The target is a bacterial protein containing a cytochrome c domain. The site in question is built mostly from loops, with a short stretch of helix, and mixes hydrophobic side chains with polar and charged ones.

The target's sequence: MKFTDVIDILDRSVGGPDADVSSHGPFWRGVTRDRFVAMKVGGRKLVTLGDGAESNLVKSLRGVAPFGSDLEPAPDGASIMRMPAYLDPISDEDIDRVVAWIDAGCPE

The starting binder, a nanobody: QLQLVESGGGLVQAGGSMRLSCAASGTISNYFFGWHRQAPGKQRELVAKINGGKASVDDSVKGRFTISRDNTKNTVYLQMNSLKVEDTAVYYCAAPGGAFFGPPYWGQGTQVTVSS

In silico complex, binder last:
């Protein structure tokens, strides 16, 4: 599992690498692995190295608080919509691959 | 920042039709939208969504409700046909925040009341 595979998962989630989601700020496009791992999105760390399940990237994809305010039922403390909002969720298999990538230290 | 204002709600007899409008304060062409509703004593539920290429509705309103958008008017619509008493709710228009992980934009809601 490489950084480019994570980017491919995120691009597929919003309809492909050319899908216009510019109003949502596709934070993963045009960034290096080092920048992606170090970045904050909406004031929150995106990645917690070595802990994929607690990373905000993964919580957003799963709809775990503070994410998932659009779910039925919404989790307690959810104030942000699940990623990607109003689109089909990423498969559990692909989310588990992202978790494994983070748990392995986000290899190139 | 996007502001959303719903209108078009009111009283309608069962079997009737109604169109809700969601007026946005700015350009909407690259935003996604949902219509949600909340009946008294119930959880808010998503009833329709529209993104860049797809519109869909919840199974409970399939064949009766249609979501659409007019980018030239910066407006999203919910057309409701064959209304039932159980469709009575406050209807909310929503969009994801302007950045991923941003707070969502919600309208203040419009009441729809369906009488038998």
């Amino acid at each position: 599992m490489k950084f480019t595979d994570v980017i491919d998962i995120l691009d597929r989630s919003v309809g492909g690498p050319d899908a216009d989601v510019s109003s949502h700020g596709p934070f993963w496009r045009g960034v290096t692995r080092d920048r992606f791992v170090a970045m904050k999105v909406g004031g929150r760390k995106l990645v917690t190295l070595g802990d994929g399940a607690e990373s905000n990237l993964v919580k957003s994809l799963r709809g775990v608080a503070p994410f998932g305010s659009d779910l039925e039922p919404a989790p307690d403390g959810a104030s942000i919509m699940r990623m990607p909002a109003y689109l089909d969720p990423i498969s559990d298999e692909d989310i588990d691959r992202v978790v494994a990538w983070i748990d392995a230290g986000c290899p190139e | 920042q996007l502001q959303l204002v719903e209108s078009g709600g009111g009283l309608v007899q069962a079997g009737g039709s109604m169109r809700l409008s969601c007026a946005a304060s700015g350009t909407i062409s690259n935003y996604f939208f949902g219509w949600h509703r909340q009946a008294p004593g119930k959880q808010r539920e998503l009833v329709a969504k529209i993104n860049g290429g797809k519109a869909s509705v919840d199974d409970s309103v399939k064949g009766r409700f249609t979501i659409s958008r007019d980018n030239t008017k910066n407006t999203v619509y919910l057309q409701m046909n064959s209304l039932k008493v159980e469709d009575t709710a406050v209807y909310y228009c929503a969009a994801p925040g302007g950045a991923f992980f941003g707070p969502p934009y919600w309208g203040q809601g419009t009441q729809v009341t369906v009488s038998s």

Every structure and every effect on binding here comes from computer prediction, with nothing measured. Numbering runs sequentially along each chain rather than by an antibody scheme. Each mutant is made from, and compared with, the best design so far, called the parent.

What does P96H do? The binder's P96, in CDR3, rests against the target's H24, M81, A85 and Y86. The mutant is predicted to bind far more weakly and is dropped. It has no reliable pose, so its contacts are unknown, but a larger, polar ring may fit poorly among these neighbors.

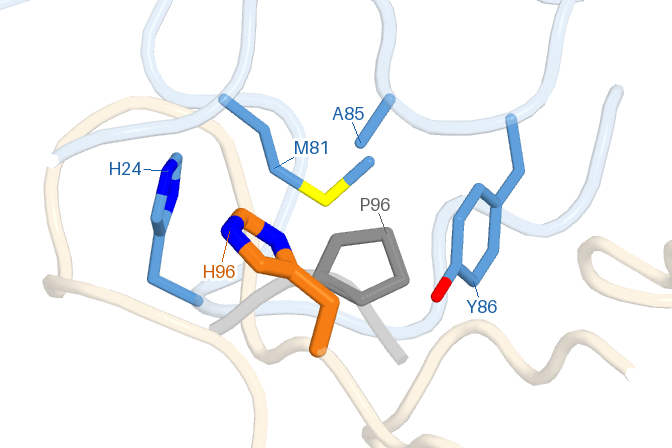
P96H beside target H24, M81, A85 and Y86, with the old side chain gray, the new one orange and target residues blue. Dashes in these pictures mark polar contacts in a single prediction; only those that persist from model to model count as bonds in the text.

How does F32L fare? In CDR1, F32 lies against target V21, H24, Y86 and L87. The change is computed to be unfavorable, so the parent stays. The binder can no longer be placed with confidence. Leucine is still hydrophobic, but in this parent it may cover the patch less well than a flat ring.

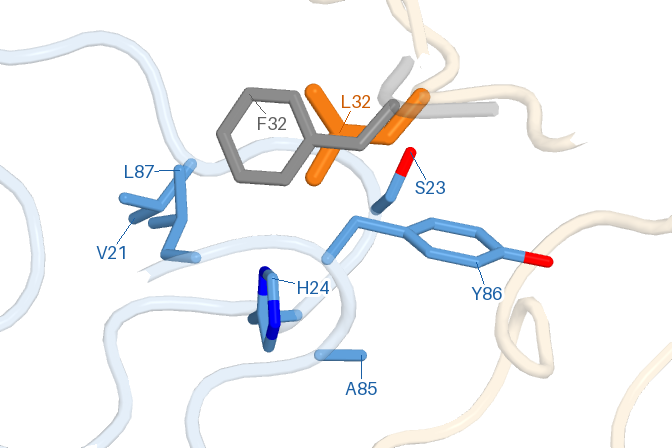
F32L among target V21, H24, Y86 and L87.

What happens when F32N, P96Y, F101M and G102V come together? F32 and P96 both touch target H24 and Y86. Further along CDR3, F101 sits against target V41, L46, N56, S60 and F67, while G102 grazes target I80. The set is predicted to destabilize the complex greatly and is discarded. No dependable pose emerges. Lost aromatic packing and added bulk are both plausible causes, but their effects cannot be separated.

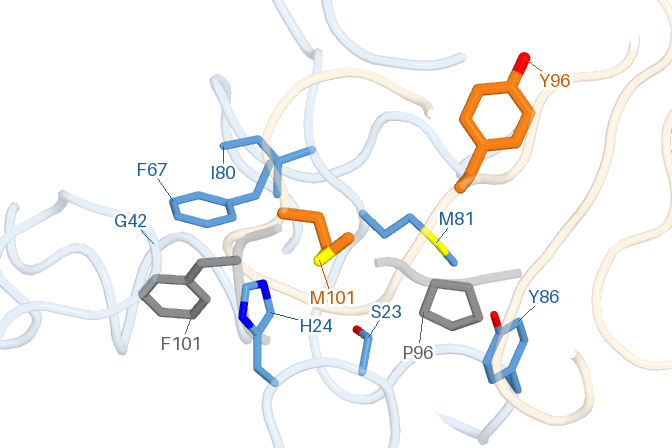
F101M and P96Y, with target H24, F67, I80, M81 and Y86.

What is the effect of G34S? G34, in CDR1, only brushes target Y86. The change is predicted to be strongly deleterious, and glycine stays. The mutant's placement is uncertain. There may be no room for a side chain beside the tyrosine, in which case a faint contact conceals a tight fit.

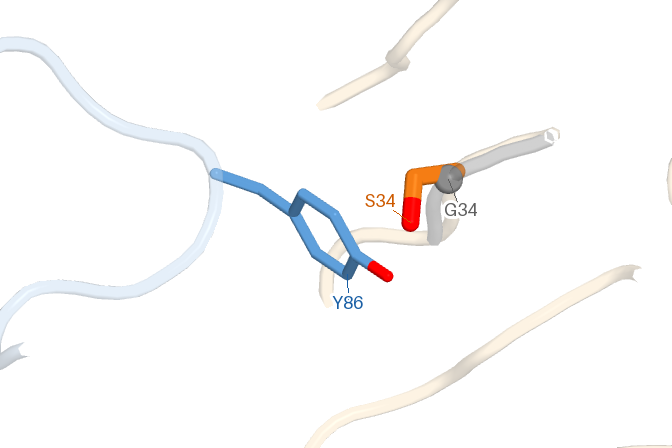
G34S laid onto the parent's pose, next to target Y86.

What about P96S, which puts a small polar residue where proline meets target H24, M81, A85 and Y86? This mutant is predicted to bind much more weakly and is set aside. It yields no trustworthy pose. Crowding cannot easily explain a serine's effect, which suggests that proline's nonpolar ring or its restraint of the backbone matters.

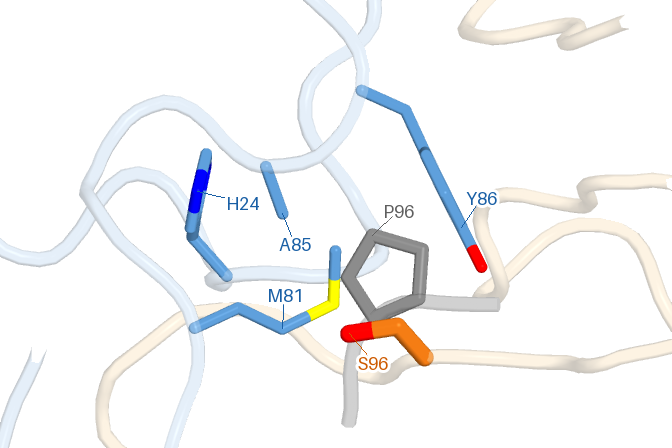
P96S with target H24, M81, A85 and Y86.

And how does P96A, small and nonpolar, do against the same target residues? It is computed to be highly unfavorable, and the parent is retained. Again the pose is unresolved. Taken together, histidine, serine and alanine point to something particular to proline, perhaps its shaping of the base of CDR3.

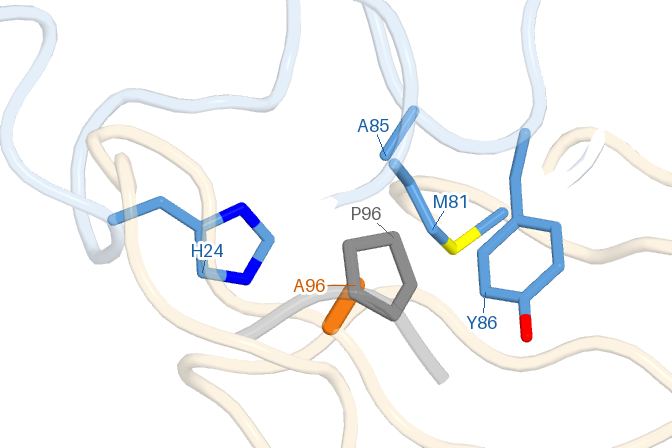
P96A with target H24, M81, A85 and Y86.

What follows from P104L? P104, late in CDR3, leans on target M81. The change is predicted to destabilize the complex and is not kept. No new contacts can be assigned with confidence. With the rest of this loop unchanged, leucine's extra reach may not repay the loss of proline's rigidity.

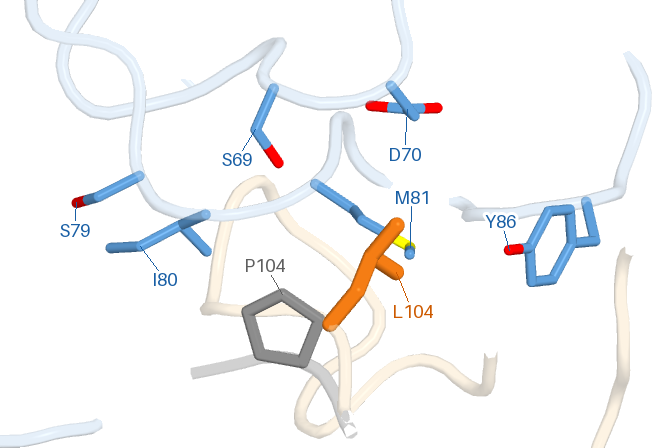
P104L laid onto the parent's pose, near target S69, D70, S79 and M81.

How do F33M, G34M, K49D and G97Q act as a group? F33 and G34 in CDR1 skim target Y86, K49 in CDR2 lies against it, and G97 in CDR3 lightly touches target S23 and H24. The mutant is predicted to bind far more weakly and is dropped. Its pose is uncertain. G34S makes the replacement of G34 a suspect, though any of these changes could contribute.

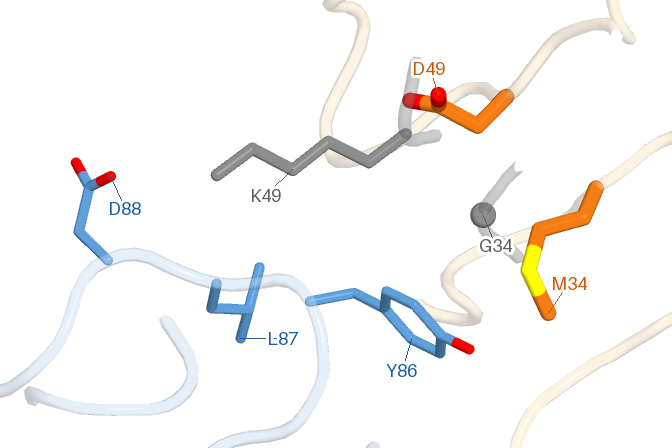
K49D and G34M near target Y86, L87 and D88.

What comes of combining F32L, P96N, F100Y and F101Y? F32, P96 and F101 have the contacts already described. F100, in CDR3, forms a backbone-to-backbone hydrogen bond with target H24 and lies along target H24 to W28 and M83. The combination is predicted to be strongly deleterious and is discarded. There is no reliable structure to inspect. Losing P96 could be enough, so little can be concluded about either tyrosine.

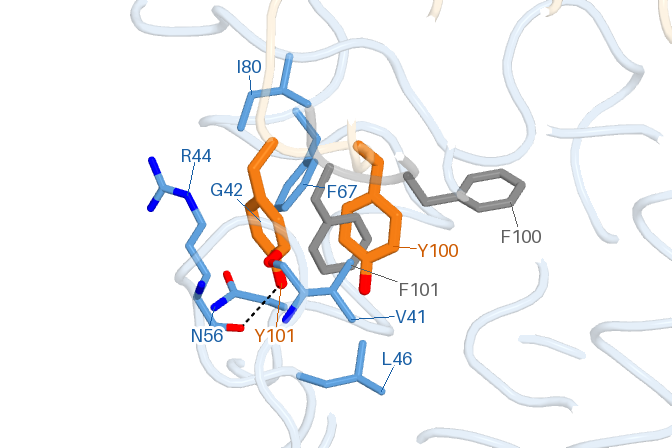
F101Y and F100Y, with target V41, R44, L46, N56 and F67.

What does N30H do? N30, in CDR1, hydrogen-bonds to target S22 and meets target S23 through both packing and a backbone hydrogen bond. The change is computed to be unfavorable, so asparagine stays. Histidine keeps only the backbone bond. Elsewhere, binder F32 loses target V21 and binder W106 loses target M81. The ring probably suits this serine-bearing loop less well than the smaller amide.

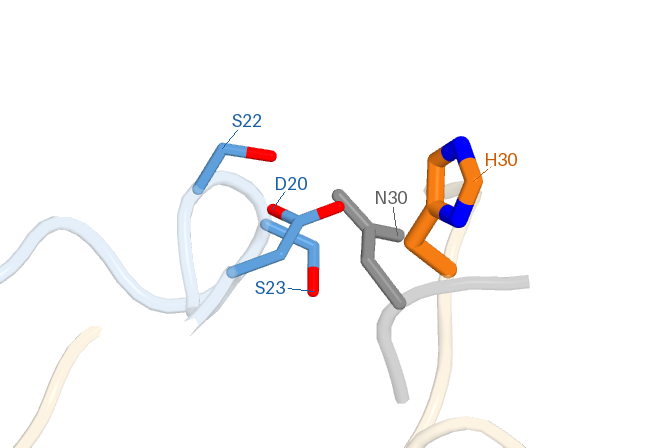
N30H beside target D20, S22 and S23.

How does G102A fare, at the CDR3 glycine that grazes target I80? The mutant is predicted to bind more tightly and becomes the parent. Alanine still only grazes I80, and binder N30 loses its contacts with target S22 and S23, so the contacts do not explain the gain. Alanine may help by limiting the loop's flexibility.

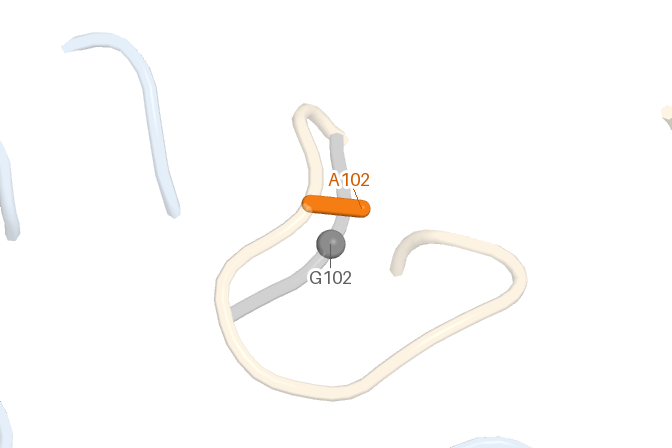
G102A, with no target residue close enough to be drawn.

What does P96H do in this new parent, where proline touches target M81, A85 and Y86? It is again predicted to destabilize the complex greatly, and proline stays. No convincing pose is found. Whatever A102 contributes, it apparently does not make histidine acceptable here.

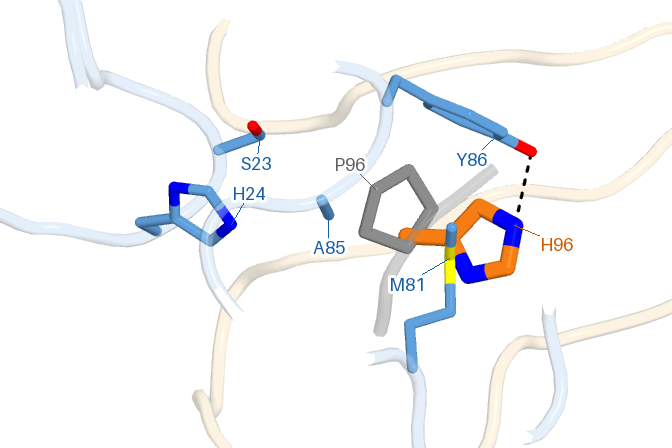
P96H with target S23, H24, M81, A85 and Y86.

What is the effect of A99S, at a CDR3 position with no steady contact with the target? The change is predicted to be beneficial and is carried forward with G102A. Serine lightly touches target H24 and V41. Such faint contacts are a thin explanation, and an effect on the loop's shape is also possible.

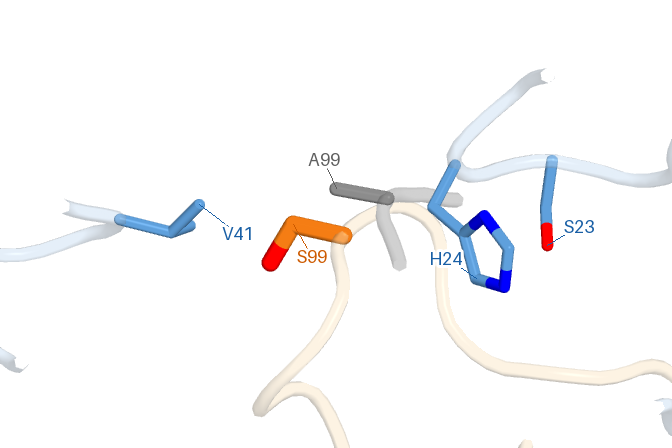
A99S near target S23, H24 and V41.

What happens with N51Y? In the current parent, N51 of CDR2 hydrogen-bonds to the backbone of target Y86 and rests on target L87. The mutant is predicted to bind more weakly and is not kept. Tyrosine lies instead against target D20, V21 and S22, while binder K49 picks up a hydrogen bond to the backbone of target Y86. The new packing seemingly does not make up for the compact amide's interactions.

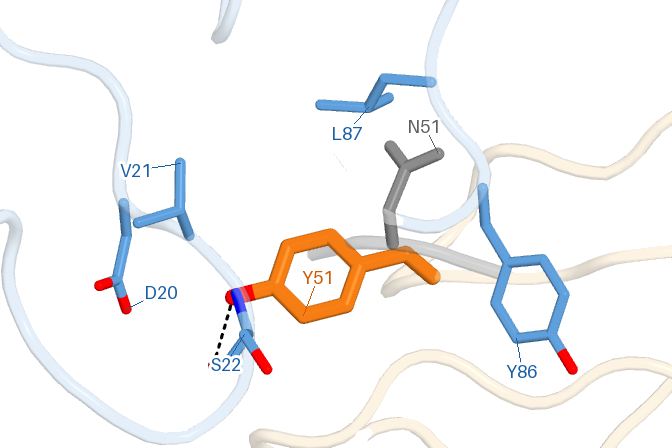
N51Y with target D20, V21, S22, Y86 and L87.

How does G98A do? G98, in CDR3, brushes target S23 and H24. The change is computed to be highly unfavorable, and glycine stays. Alanine brushes only H24. Binder N30 loses a backbone hydrogen bond that it makes with target S23 in this parent, binder F32 loses its hold on target S22, and binder E45 comes close to the like-charged target E72. A single methyl group appears to disturb how the neighboring CDR1 sits.

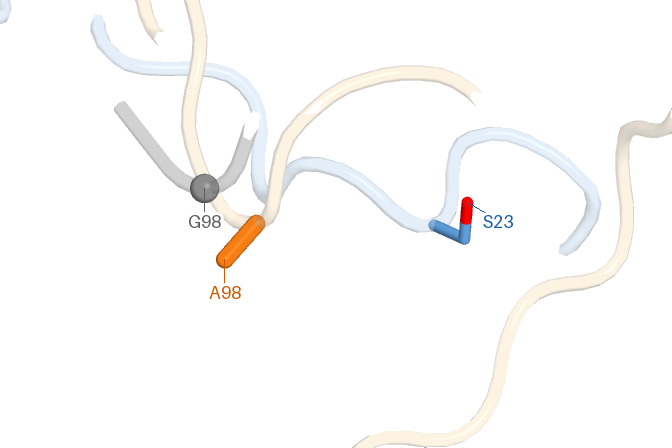
G98A beside target S23.

What results from F32L, F100T, F101W and P104L together? In this parent, F32 touches target V21, S22, Y86 and L87, with a backbone hydrogen bond to S22. F100 now lies against target F27, V41, L46, N56, S60 and F67. F101 meets target V41, R44, N56, F67 and I80, and P104 rests on target M81. The set is predicted to stabilize the complex, and this mutant becomes the parent.

The pose shifts. W101 fills a largely hydrophobic pocket lined by target H24, F27, V41, R44, L46, N56, S60, F67, I80 and M83, while T100 sits alongside on target H24 and V41. L32 meets target S23, M81, A85 and Y86. L104 touches target S69, D70 and M81 and pairs its backbone with that of target S79.

Elsewhere, binder Y31 gains contact with target S22, binder Q43 reaches target E72, and binder R44 hydrogen-bonds to the backbone of target L71. Binder N30, L46 and N51 lose their links to target S23, E72 and L87, respectively. One large ring with a small neighbor may fill the pocket better than two phenylalanines, but no single change can take the credit. F32L and P104L are each predicted to be deleterious alone in the starting design, so their effects may depend on their surroundings.

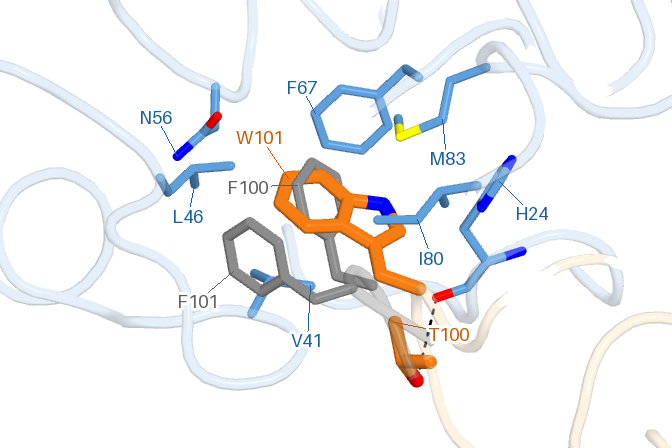
F101W and F100T, with target H24, V41, L46, N56, F67, I80 and M83.

What does W101I do, where tryptophan spans the pocket around target F27, V41, L46 and F67? The mutant is predicted to bind far more weakly and is dropped. It cannot be placed reliably. Isoleucine is hydrophobic too, so the pocket probably calls for the size and flat surface of an aromatic ring.

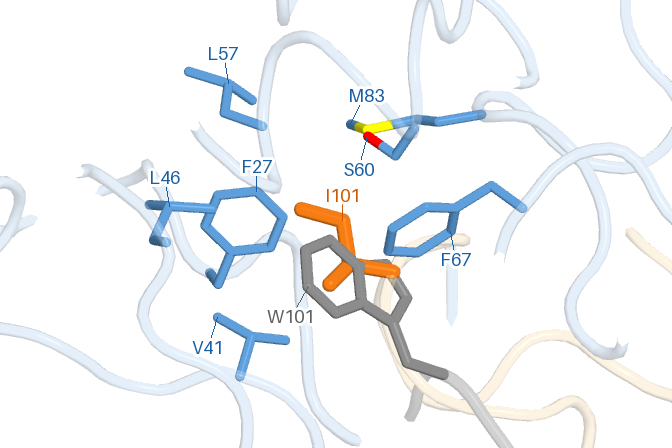
W101I among target F27, V41, L46, L57, S60, F67 and M83.

What about G34Y, at the CDR1 glycine that still skims target Y86? It is predicted to be strongly deleterious, and the parent stands. The pose is unresolved. Since small serine and large tyrosine both fare badly, the likely need is for no side chain at all, whether for space or for backbone geometry.

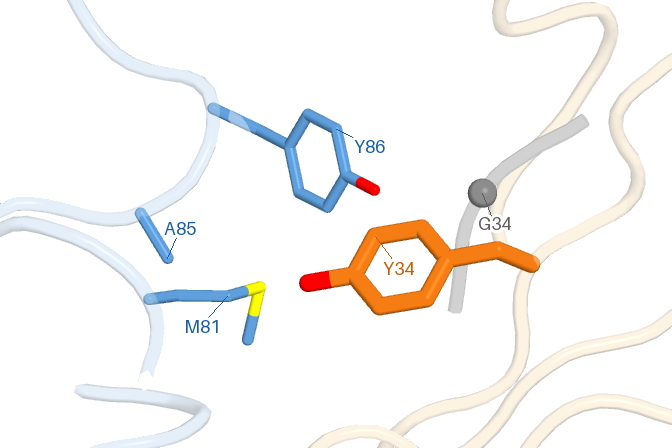
G34Y near target M81, A85 and Y86.

How does L104H fare? L104 touches target S69, D70 and M81 and shares a backbone hydrogen bond with target S79. The change is computed to be highly unfavorable, so leucine stays. Histidine keeps those contacts, touches target I80 and adds hydrogen bonds to target S69 and Y86. However, binder L32 loses target M81, and binder R44 and N51 lose their bonds to the backbones of target L71 and A85. The added hydrogen bonds probably do not repay these losses and the cost of burying a polar ring.

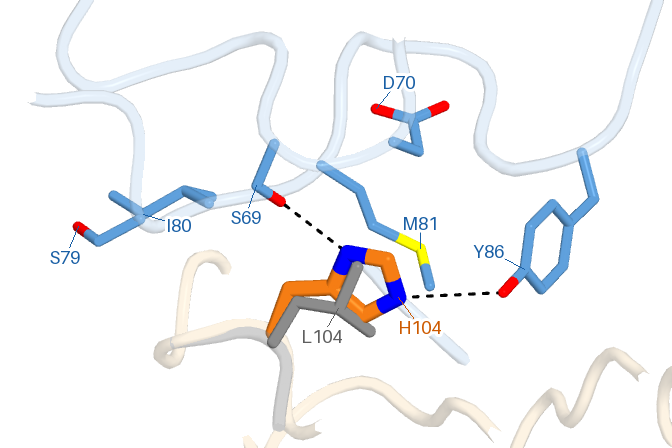
L104H with target S69, D70, S79, I80, M81 and Y86.

The best design overall carries F32L, A99S, F100T, F101W, G102A and P104L. It is predicted to bind far more tightly than the starting nanobody, and its interface is modelled with confidence.

Its sequence: QLQLVESGGGLVQAGGSMRLSCAASGTISNYLFGWHRQAPGKQRELVAKINGGKASVDDSVKGRFTISRDNTKNTVYLQMNSLKVEDTAVYYCAAPGGSTWAPLYWGQGTQVTVSS

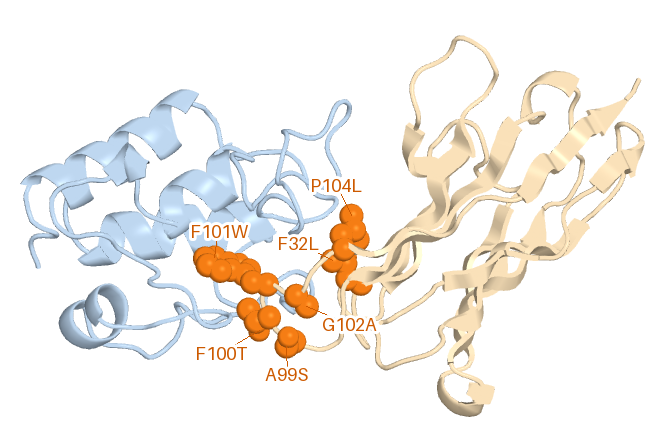
The whole final complex, with the target pale blue, the binder pale orange and the side chains that differ from the start as orange spheres.

The predictions favor a binder that fills the pocket around target F27, V41, L46 and F67 with a large aromatic side chain, here W101, accompanied in CDR3 by the small S99, T100 and A102. They also favor nonpolar packing on target M81 from binder L32, P96 and L104, although the two leucines are supported only in combination with T100 and W101. Target Y86 is another anchor, surrounded by binder L32, H36, L46 and K49, with hydrogen bonds from H36 and K49. Polar contacts complete the interface: binder N51 bonds to target S22 and the A85 backbone, and the binder's framework R44 forms a salt bridge with target E72 and bonds to the backbones of target D70 and L71.

The predictions disfavor replacing the binder's P96, adding a side chain at G34 or G98, shrinking W101 to isoleucine, and placing histidine at 30 or 104 or tyrosine at 51. Against this target, they appear to reward loop shape and close fit more than additional contacts alone.